The target is a PARP-type domain-containing protein from a Candidatus Rokubacteria bacterium, and the sequence used may cover just one domain. Its binding site spans strands and loops, mixing aromatic and aliphatic side chains with charged ones.

Target sequence: MDEDVARQLIHQKLHEGRLPRSRAVDIWVAPGDGQVCDGCGTAIARKQQIVWGIATRDRTSLQFHEDCFQIWDAERLVLAPREPDGGKSPA

Starting nanobody (VHH): EVQLVESGGGLVQPGGSLRLSCAASGRTSSITVLGWFRQAPGKGRELVASIVVSTDDTYYPDSVEGRFTISRDNAKRMVYLQMNSLRAEDTAVYYCAAEVKLPSGRVYTYWGQGTQVTVSS

Predicted starting complex, target first:
Amino acid sequence: MDEDVARQLIHQKLHEGRLPRSRAVDIWVAPGDGQVCDGCGTAIARKQQIVWGIATRDRTSLQFHEDCFQIWDAERLVLAPREPDGGKSPA
Amino acid sequence: EVQLVESGGGLVQPGGSLRLSCAASGRTSSITVLGWFRQAPGKGRELVASIVVSTDDTYYPDSVEGRFTISRDNAKRMVYLQMNSLRAEDTAVYYCAAEVKLPSGRVYTYWGQGTQVTVSS
Repeated sequence: MDEDVARQLIHQKLHEGRLPRSRAVDIWVAPGDGQVCDGCGTAIARKQQIVWGIATRDRTSLQFHEDCFQIWDAERLVLAPREPDGGKSPA
Repeated sequence: EVQLVESGGGLVQPGGSLRLSCAASGRTSSITVLGWFRQAPGKGRELVASIVVSTDDTYYPDSVEGRFTISRDNAKRMVYLQMNSLRAEDTAVYYCAAEVKLPSGRVYTYWGQGTQVTVSS
């Protein structure tokens, strides 16, 4: 998958609320085994790494290509506006 | 290094229960999260339970919520998965896993060799 195409898909899903914006915890890694990536929607092959995680506020489990995880983690920060009034927004 | 050894798998009827055990050894003080994964034939490995060592916060996907319980005994360096109300779709090899966060901030995962659980009517 071309990185620019994956970034656009992940950005769109974040904008549409189809991917969580909170950070991931409980990170696990292994070789892939055909799982479908939550970012780009394509299979995670055995020669690739799968990354699992749990989005903190959404309590949603995630699985990504390693590259798609990095893209999602970066893009969610760009799209995480200052939501709460009162100056409690995380930077 | 961390070594993980699972036990307690077996054959059980639908509606039955099993308790899986995982013995952890080696440099276990560096473990930040413990978990159980499963892999059914022809499918990818999936997370079924996790517990954060520092807080005991747990997570379960919807497919097992209310039926499976992860727990640990820190003194014995044991992790358990209590599986109740078992269904045929729970048939899989179950793996114990440990997340270690390195000083660099990178994550490394240790895996056990797995234990077979078969739910058959």

All effects described here are computed by evaluating the interface in predicted structures, and none is measured. Numbering is sequential along each chain, with no antibody scheme.

Initially, the nanobody's framework and its CDR loops together cover target Trp28, Trp52 and Ile54, with target Asp26 and Arg59 also at the interface. Each variant is compared with the parent, the best design so far.

## Variant 1: Val107Thr

Val107Thr, in CDR3, is predicted to be neutral, so the parent stays. Valine rests against target Ile27, whereas the similarly sized but more polar threonine only grazes it. That contact seems to contribute little.

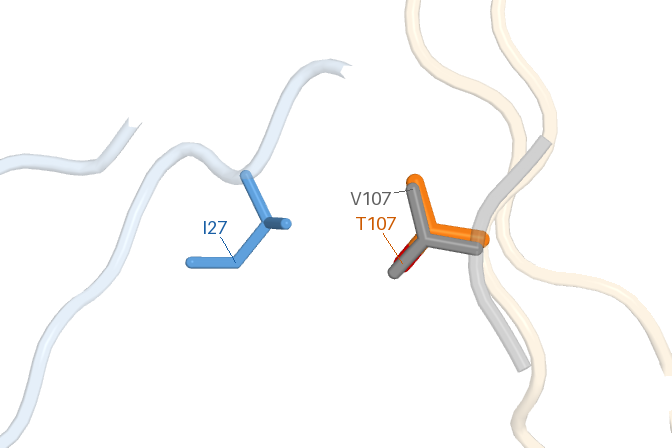
Val107Thr beside target Ile27, with the old side chain in gray, the new one in orange and the target in blue. Each close-up shows one of several predicted models, with close polar atoms joined by dashes; only those that persist from model to model count as bonds in the text.

## Variant 2: Ala97Ile

Ala97Ile, also in CDR3, underperforms in silico and is dropped. Alanine's methyl group lies against target Trp28, and with isoleucine the nanobody cannot be placed reliably. There may be too little room for a branched side chain.

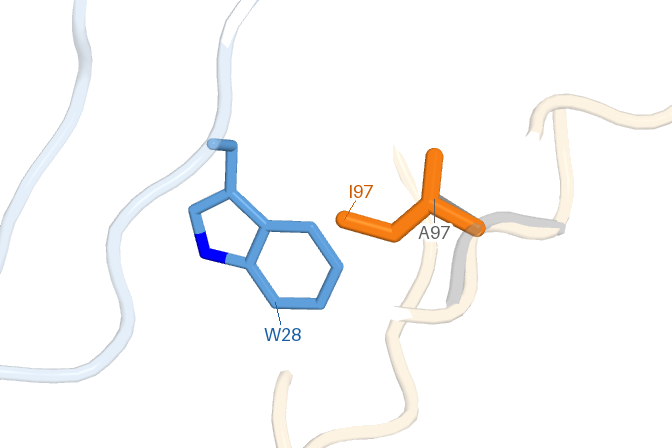
Ala97Ile laid onto the parent's pose, with target Trp28.

## Variant 3: Tyr59Leu

In CDR2, Tyr59Leu brings a predicted loss. The parent's tyrosine lies across target Ile54, Arg59 and Ser61 and hydrogen-bonds to that serine. The leucine variant's pose is uncertain, but the result suggests that hydrophobicity alone cannot replace tyrosine.

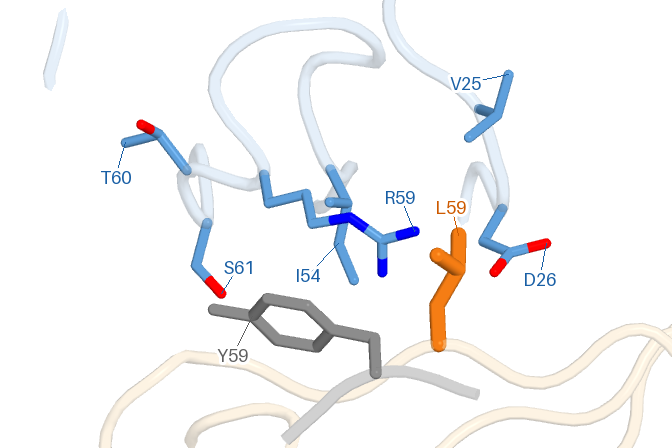
Tyr59Leu with target residues including Ile54, Arg59 and Ser61.

## Variant 4: Val107Leu

Val107Leu ranks level with the parent and is not kept. Leucine leans on target Ile27 just as valine does, and its extra carbon brings no apparent advantage.

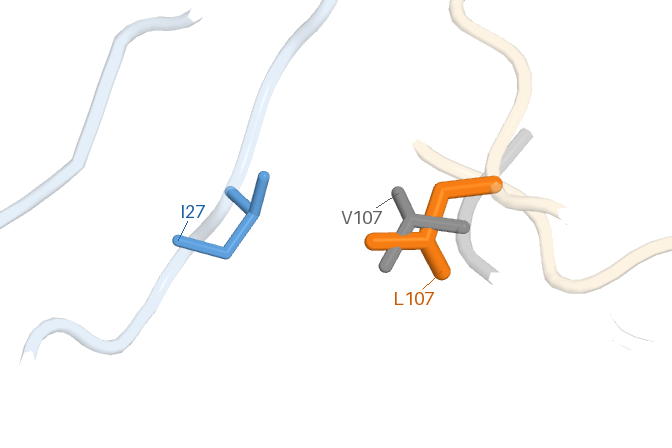
Val107Leu next to target Ile27.

## Variant 5: Glu99Leu

The CDR3 substitution Glu99Leu outperforms in silico, and this variant becomes the parent. Glutamate contacts target Trp28 and hydrogen-bonds to the Ile27 backbone, but it also holds a negative charge close to Asp26. Leucine sits against these same target residues without the charge or the bond.

Relief from repulsion probably outweighs the costs, which include the contacts of binder Arg45 with target Trp52 and binder Val107 with target Ile27. Binder Thr109 also gains contact with target Trp28.

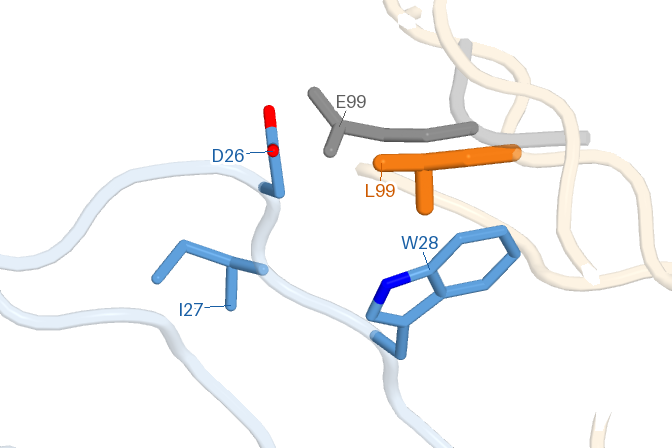
Glu99Leu with target Asp26, Ile27 and Trp28.

## Variant 6: Val52Arg

Val52Arg, in CDR2, is predicted to boost binding and is carried forward alongside Leu99. Valine hardly reaches target Asp26, while the long, positive arginine forms a salt bridge with it. This pairing likely explains the gain, even though binder Thr109 loses its hydrogen bond to the target's Val29 backbone.

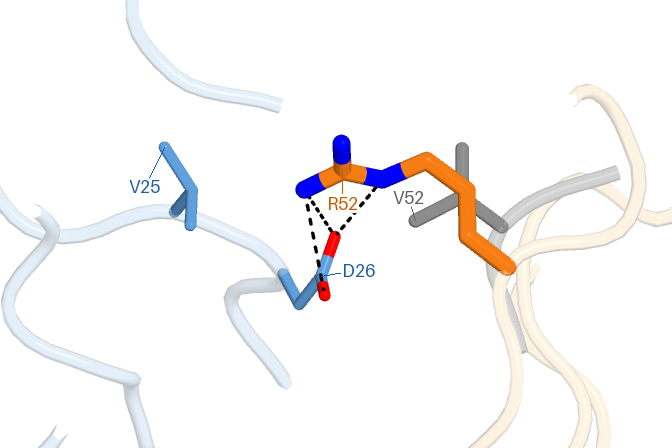
Val52Arg with target Val25 and Asp26.

## Variant 7: Arg52Tyr

Arg52Tyr ranks far lower, so arginine stays. The salt bridge to target Asp26 disappears and the pose shifts, leaving tyrosine against target Asp33 and Trp52 and hydrogen-bonded to Gln35.

Binder Val33 also leaves target Asp26, binder Arg45 loses its backbone hydrogen bond to target Gln35, and binder Asp57 loses a salt bridge to target Arg59. The arginine at position 52 may therefore help set the nanobody's orientation, or the bulky ring may disturb it.

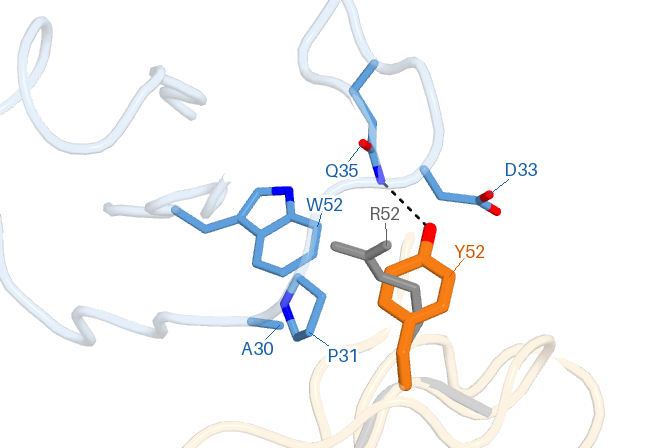
Arg52Tyr with the parent laid onto the new pose, near target residues including Asp33, Gln35 and Trp52.

## Variant 8: Asp57Glu

Asp57Glu, in CDR2, makes little difference in silico and is not adopted. Either acid forms a salt bridge with target Arg59, so the pairing appears to tolerate extra length. Binder Thr109 regains its bond to the target's Val29 backbone without lifting the ranking.

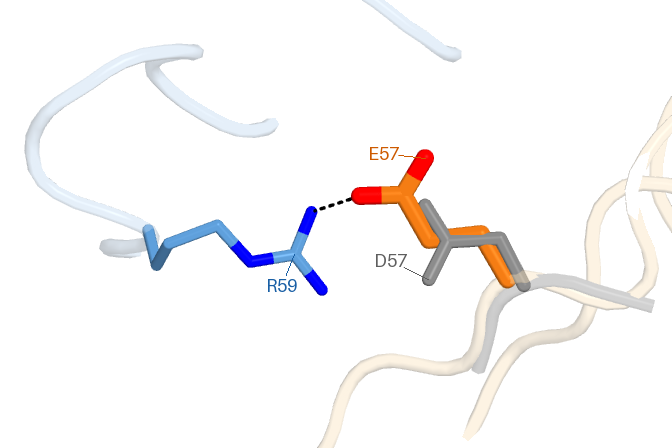
Asp57Glu beside target Arg59.

## Variant 9: Tyr59Asn

Tyr59Asn is predicted to diminish binding. In the current parent, tyrosine covers target Ile54, Thr60 and Ser61 and hydrogen-bonds to the serine's backbone and side chain. The smaller asparagine bonds to target Asp26 instead.

Binder Asp57 and Thr58 lose their links to target Arg59, and binder Arg45 moves its backbone hydrogen bond from target Gln35 to Trp52. New contacts from binder Leu47 to target Trp28 and Ile54 apparently do not make up for the missing ring.

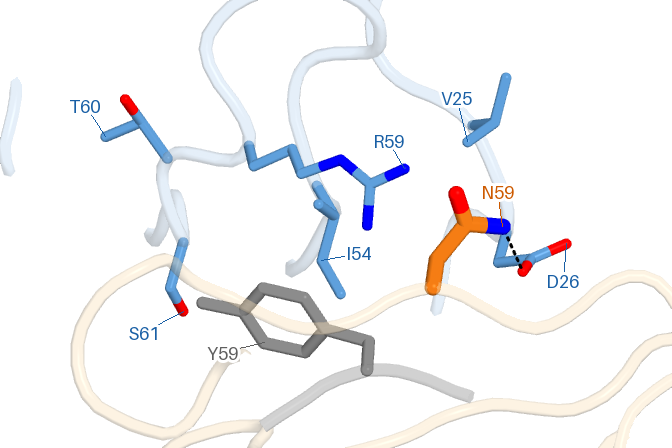
Tyr59Asn with target residues including Asp26, Ile54, Arg59 and Ser61.

## Variant 10: Leu99Ser

Leu99Ser delivers a large predicted gain and joins Arg52 in the new parent. Serine gives up leucine's packing against target Asp26 and Ile27, keeps contact with Trp28 and hydrogen-bonds to the Ile27 backbone. It seems to offer the bond that glutamate made without the unfavorable charge.

Its small size may also let neighbors settle closer: binder Val107 now meets target Ile27 and Trp28, and binder Arg52 nestles against target Asp26.

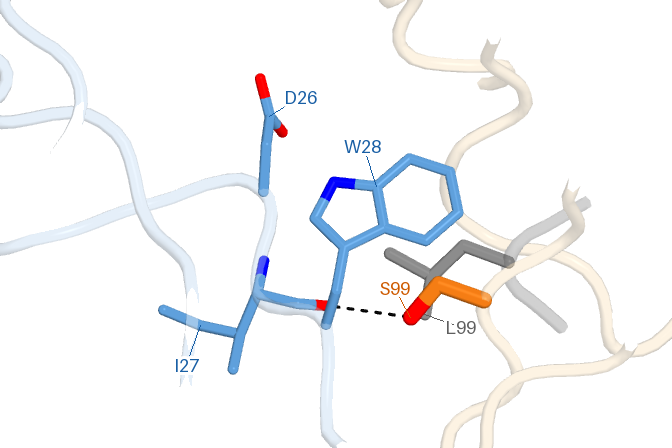
Leu99Ser with target Asp26, Ile27 and Trp28.

## Variant 11: Ser50Gln

Ser50Gln, in CDR2, is predicted to be neutral and is left behind. Serine only brushes target Trp28 and Ile54, while glutamine hydrogen-bonds to Asp26 and Trp28 and rests on Ile54. However, binder Arg52 loses its packing against target Asp26, which may offset these additions.

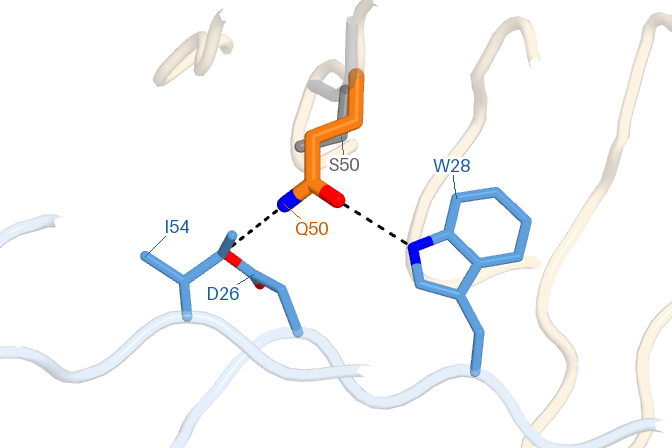
Ser50Gln with target Asp26, Trp28 and Ile54.

## Variant 12: Ser99Asp

Ser99Asp is predicted to be strongly deleterious. Aspartate still touches target Trp28 but lacks serine's bond to the Ile27 backbone. Binder Arg52 loses packing with target Asp26, as does binder Val107 with target Trp28 and Val29, and new contacts from binder Arg45, Thr109 and Trp111 do not compensate.

The lost bond is a plausible cause. Returning an acid to the neighborhood of target Asp26 may add to it, although the model shows no direct charge clash.

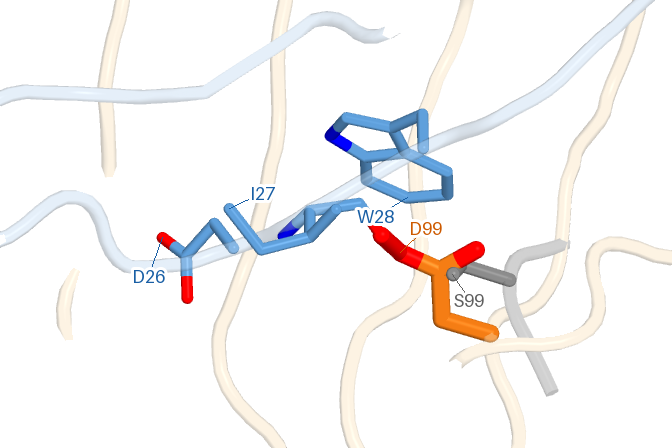
Ser99Asp with target Asp26, Ile27 and Trp28.

## Variant 13: Thr32Ile

Thr32Ile, in CDR1, leaves the ranking essentially unchanged, and threonine stays. Neither side chain makes persistent contact with the target, which fits the lack of effect.

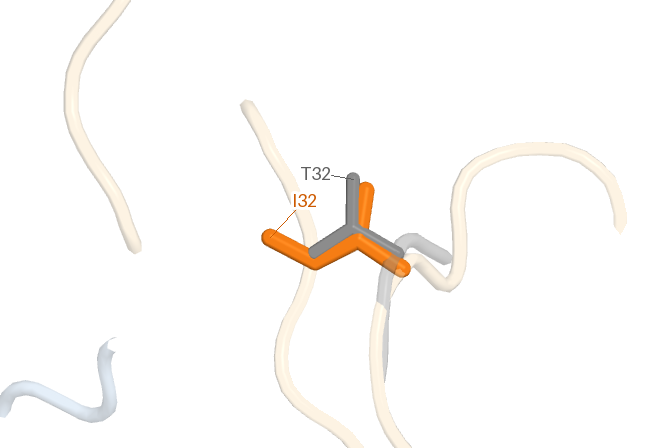
Thr32Ile, with no target residue close enough to draw.

## Variant 14: Tyr59Phe

Tyr59Phe performs about as well as the parent in silico but does not replace it. Phenylalanine spreads over target Ile54, Arg59, Thr60 and Ser61 without tyrosine's hydrogen bonds. Together with the leucine and asparagine results, this suggests that the aromatic ring matters more than the hydroxyl.

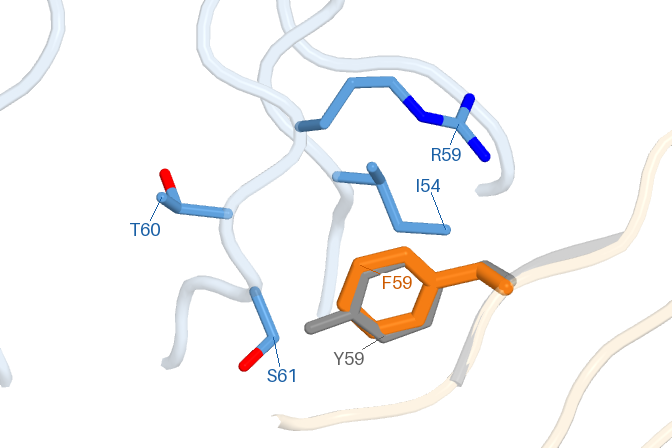
Tyr59Phe with target Ile54, Arg59, Thr60 and Ser61.

## Variant 15: Tyr59Asp

A large predicted loss follows Tyr59Asp. Aspartate keeps contact with target Ile54 and gains a salt bridge with Arg59, but it leaves Thr60 and Ser61 and lies close to the negative Asp26. Repulsion and the missing ring probably outweigh the new bridge.

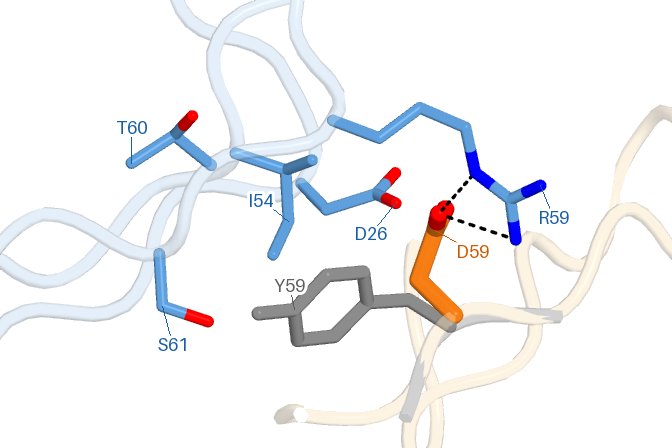
Tyr59Asp with target Asp26, Ile54, Arg59, Thr60 and Ser61.

## Variant 16: Gly35Arg

Gly35Arg, in CDR1, underperforms by a wide margin in silico and is dropped. Glycine makes only glancing contact with target Trp28, and the arginine variant yields no dependable pose. Crowding is a reasonable guess, since light contact does not imply room for a long side chain.

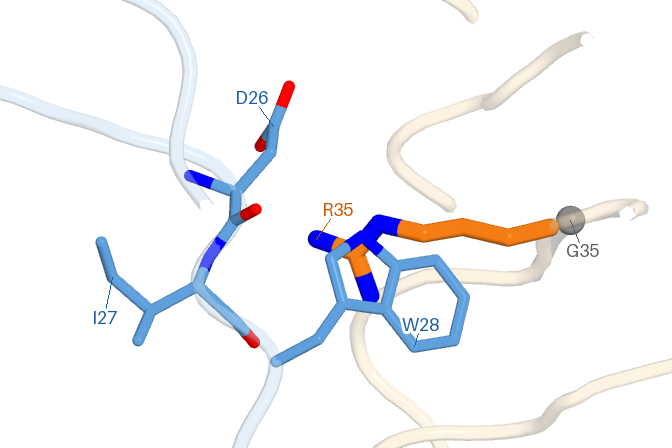
Gly35Arg laid onto the parent's pose, with target Asp26, Ile27 and Trp28.

## The resulting design

The best design is variant 10, which carries Val52Arg/Glu99Ser relative to the start. It ranks far higher than the starting nanobody, and its interface is predicted with confidence.

Final sequence: EVQLVESGGGLVQPGGSLRLSCAASGRTSSITVLGWFRQAPGKGRELVASIRVSTDDTYYPDSVEGRFTISRDNAKRMVYLQMNSLRAEDTAVYYCAASVKLPSGRVYTYWGQGTQVTVSS

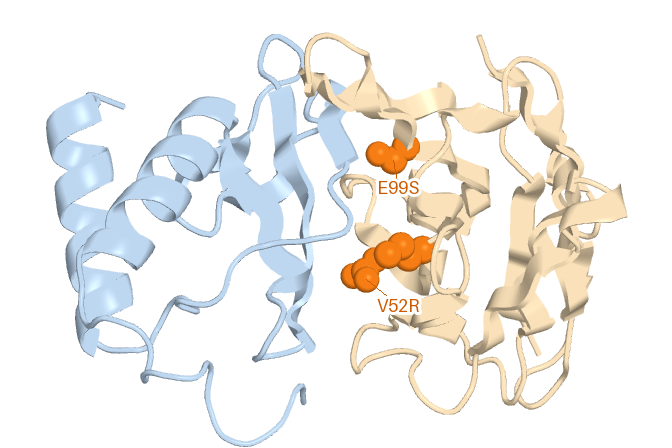
The final complex, with the target in pale blue, the binder in pale orange and the Val52Arg/Glu99Ser side chains as orange spheres.

## What this target wants

The predictions favor a binder that covers the target's hydrophobic side chains while accommodating the charge of Asp26. In the final model, binder Phe37 and Trp111 lie against target Trp52, while binder Val33, Phe37, Ala97, Ser99, Val107 and Thr109 surround target Trp28. Binder Gln39, Arg45 and Thr58 add hydrogen bonds to target Asp33, Gln35 and Arg59, respectively.

Among the binder positions tested, the predictions favor arginine at 52 to pair with target Asp26, and a small, uncharged hydrogen-bonding residue at 99 to meet the target's Ile27 backbone. At 59 they favor an aromatic ring, tyrosine or phenylalanine, over target Ile54 and Ser61. Binder positions 32, 50, 57 and 107 tolerate the substitutions tried without benefiting.

They disfavor acids at binder positions 59 and 99, leucine or asparagine at 59, tyrosine in place of Arg52, and added bulk at 35 or 97 beside target Trp28.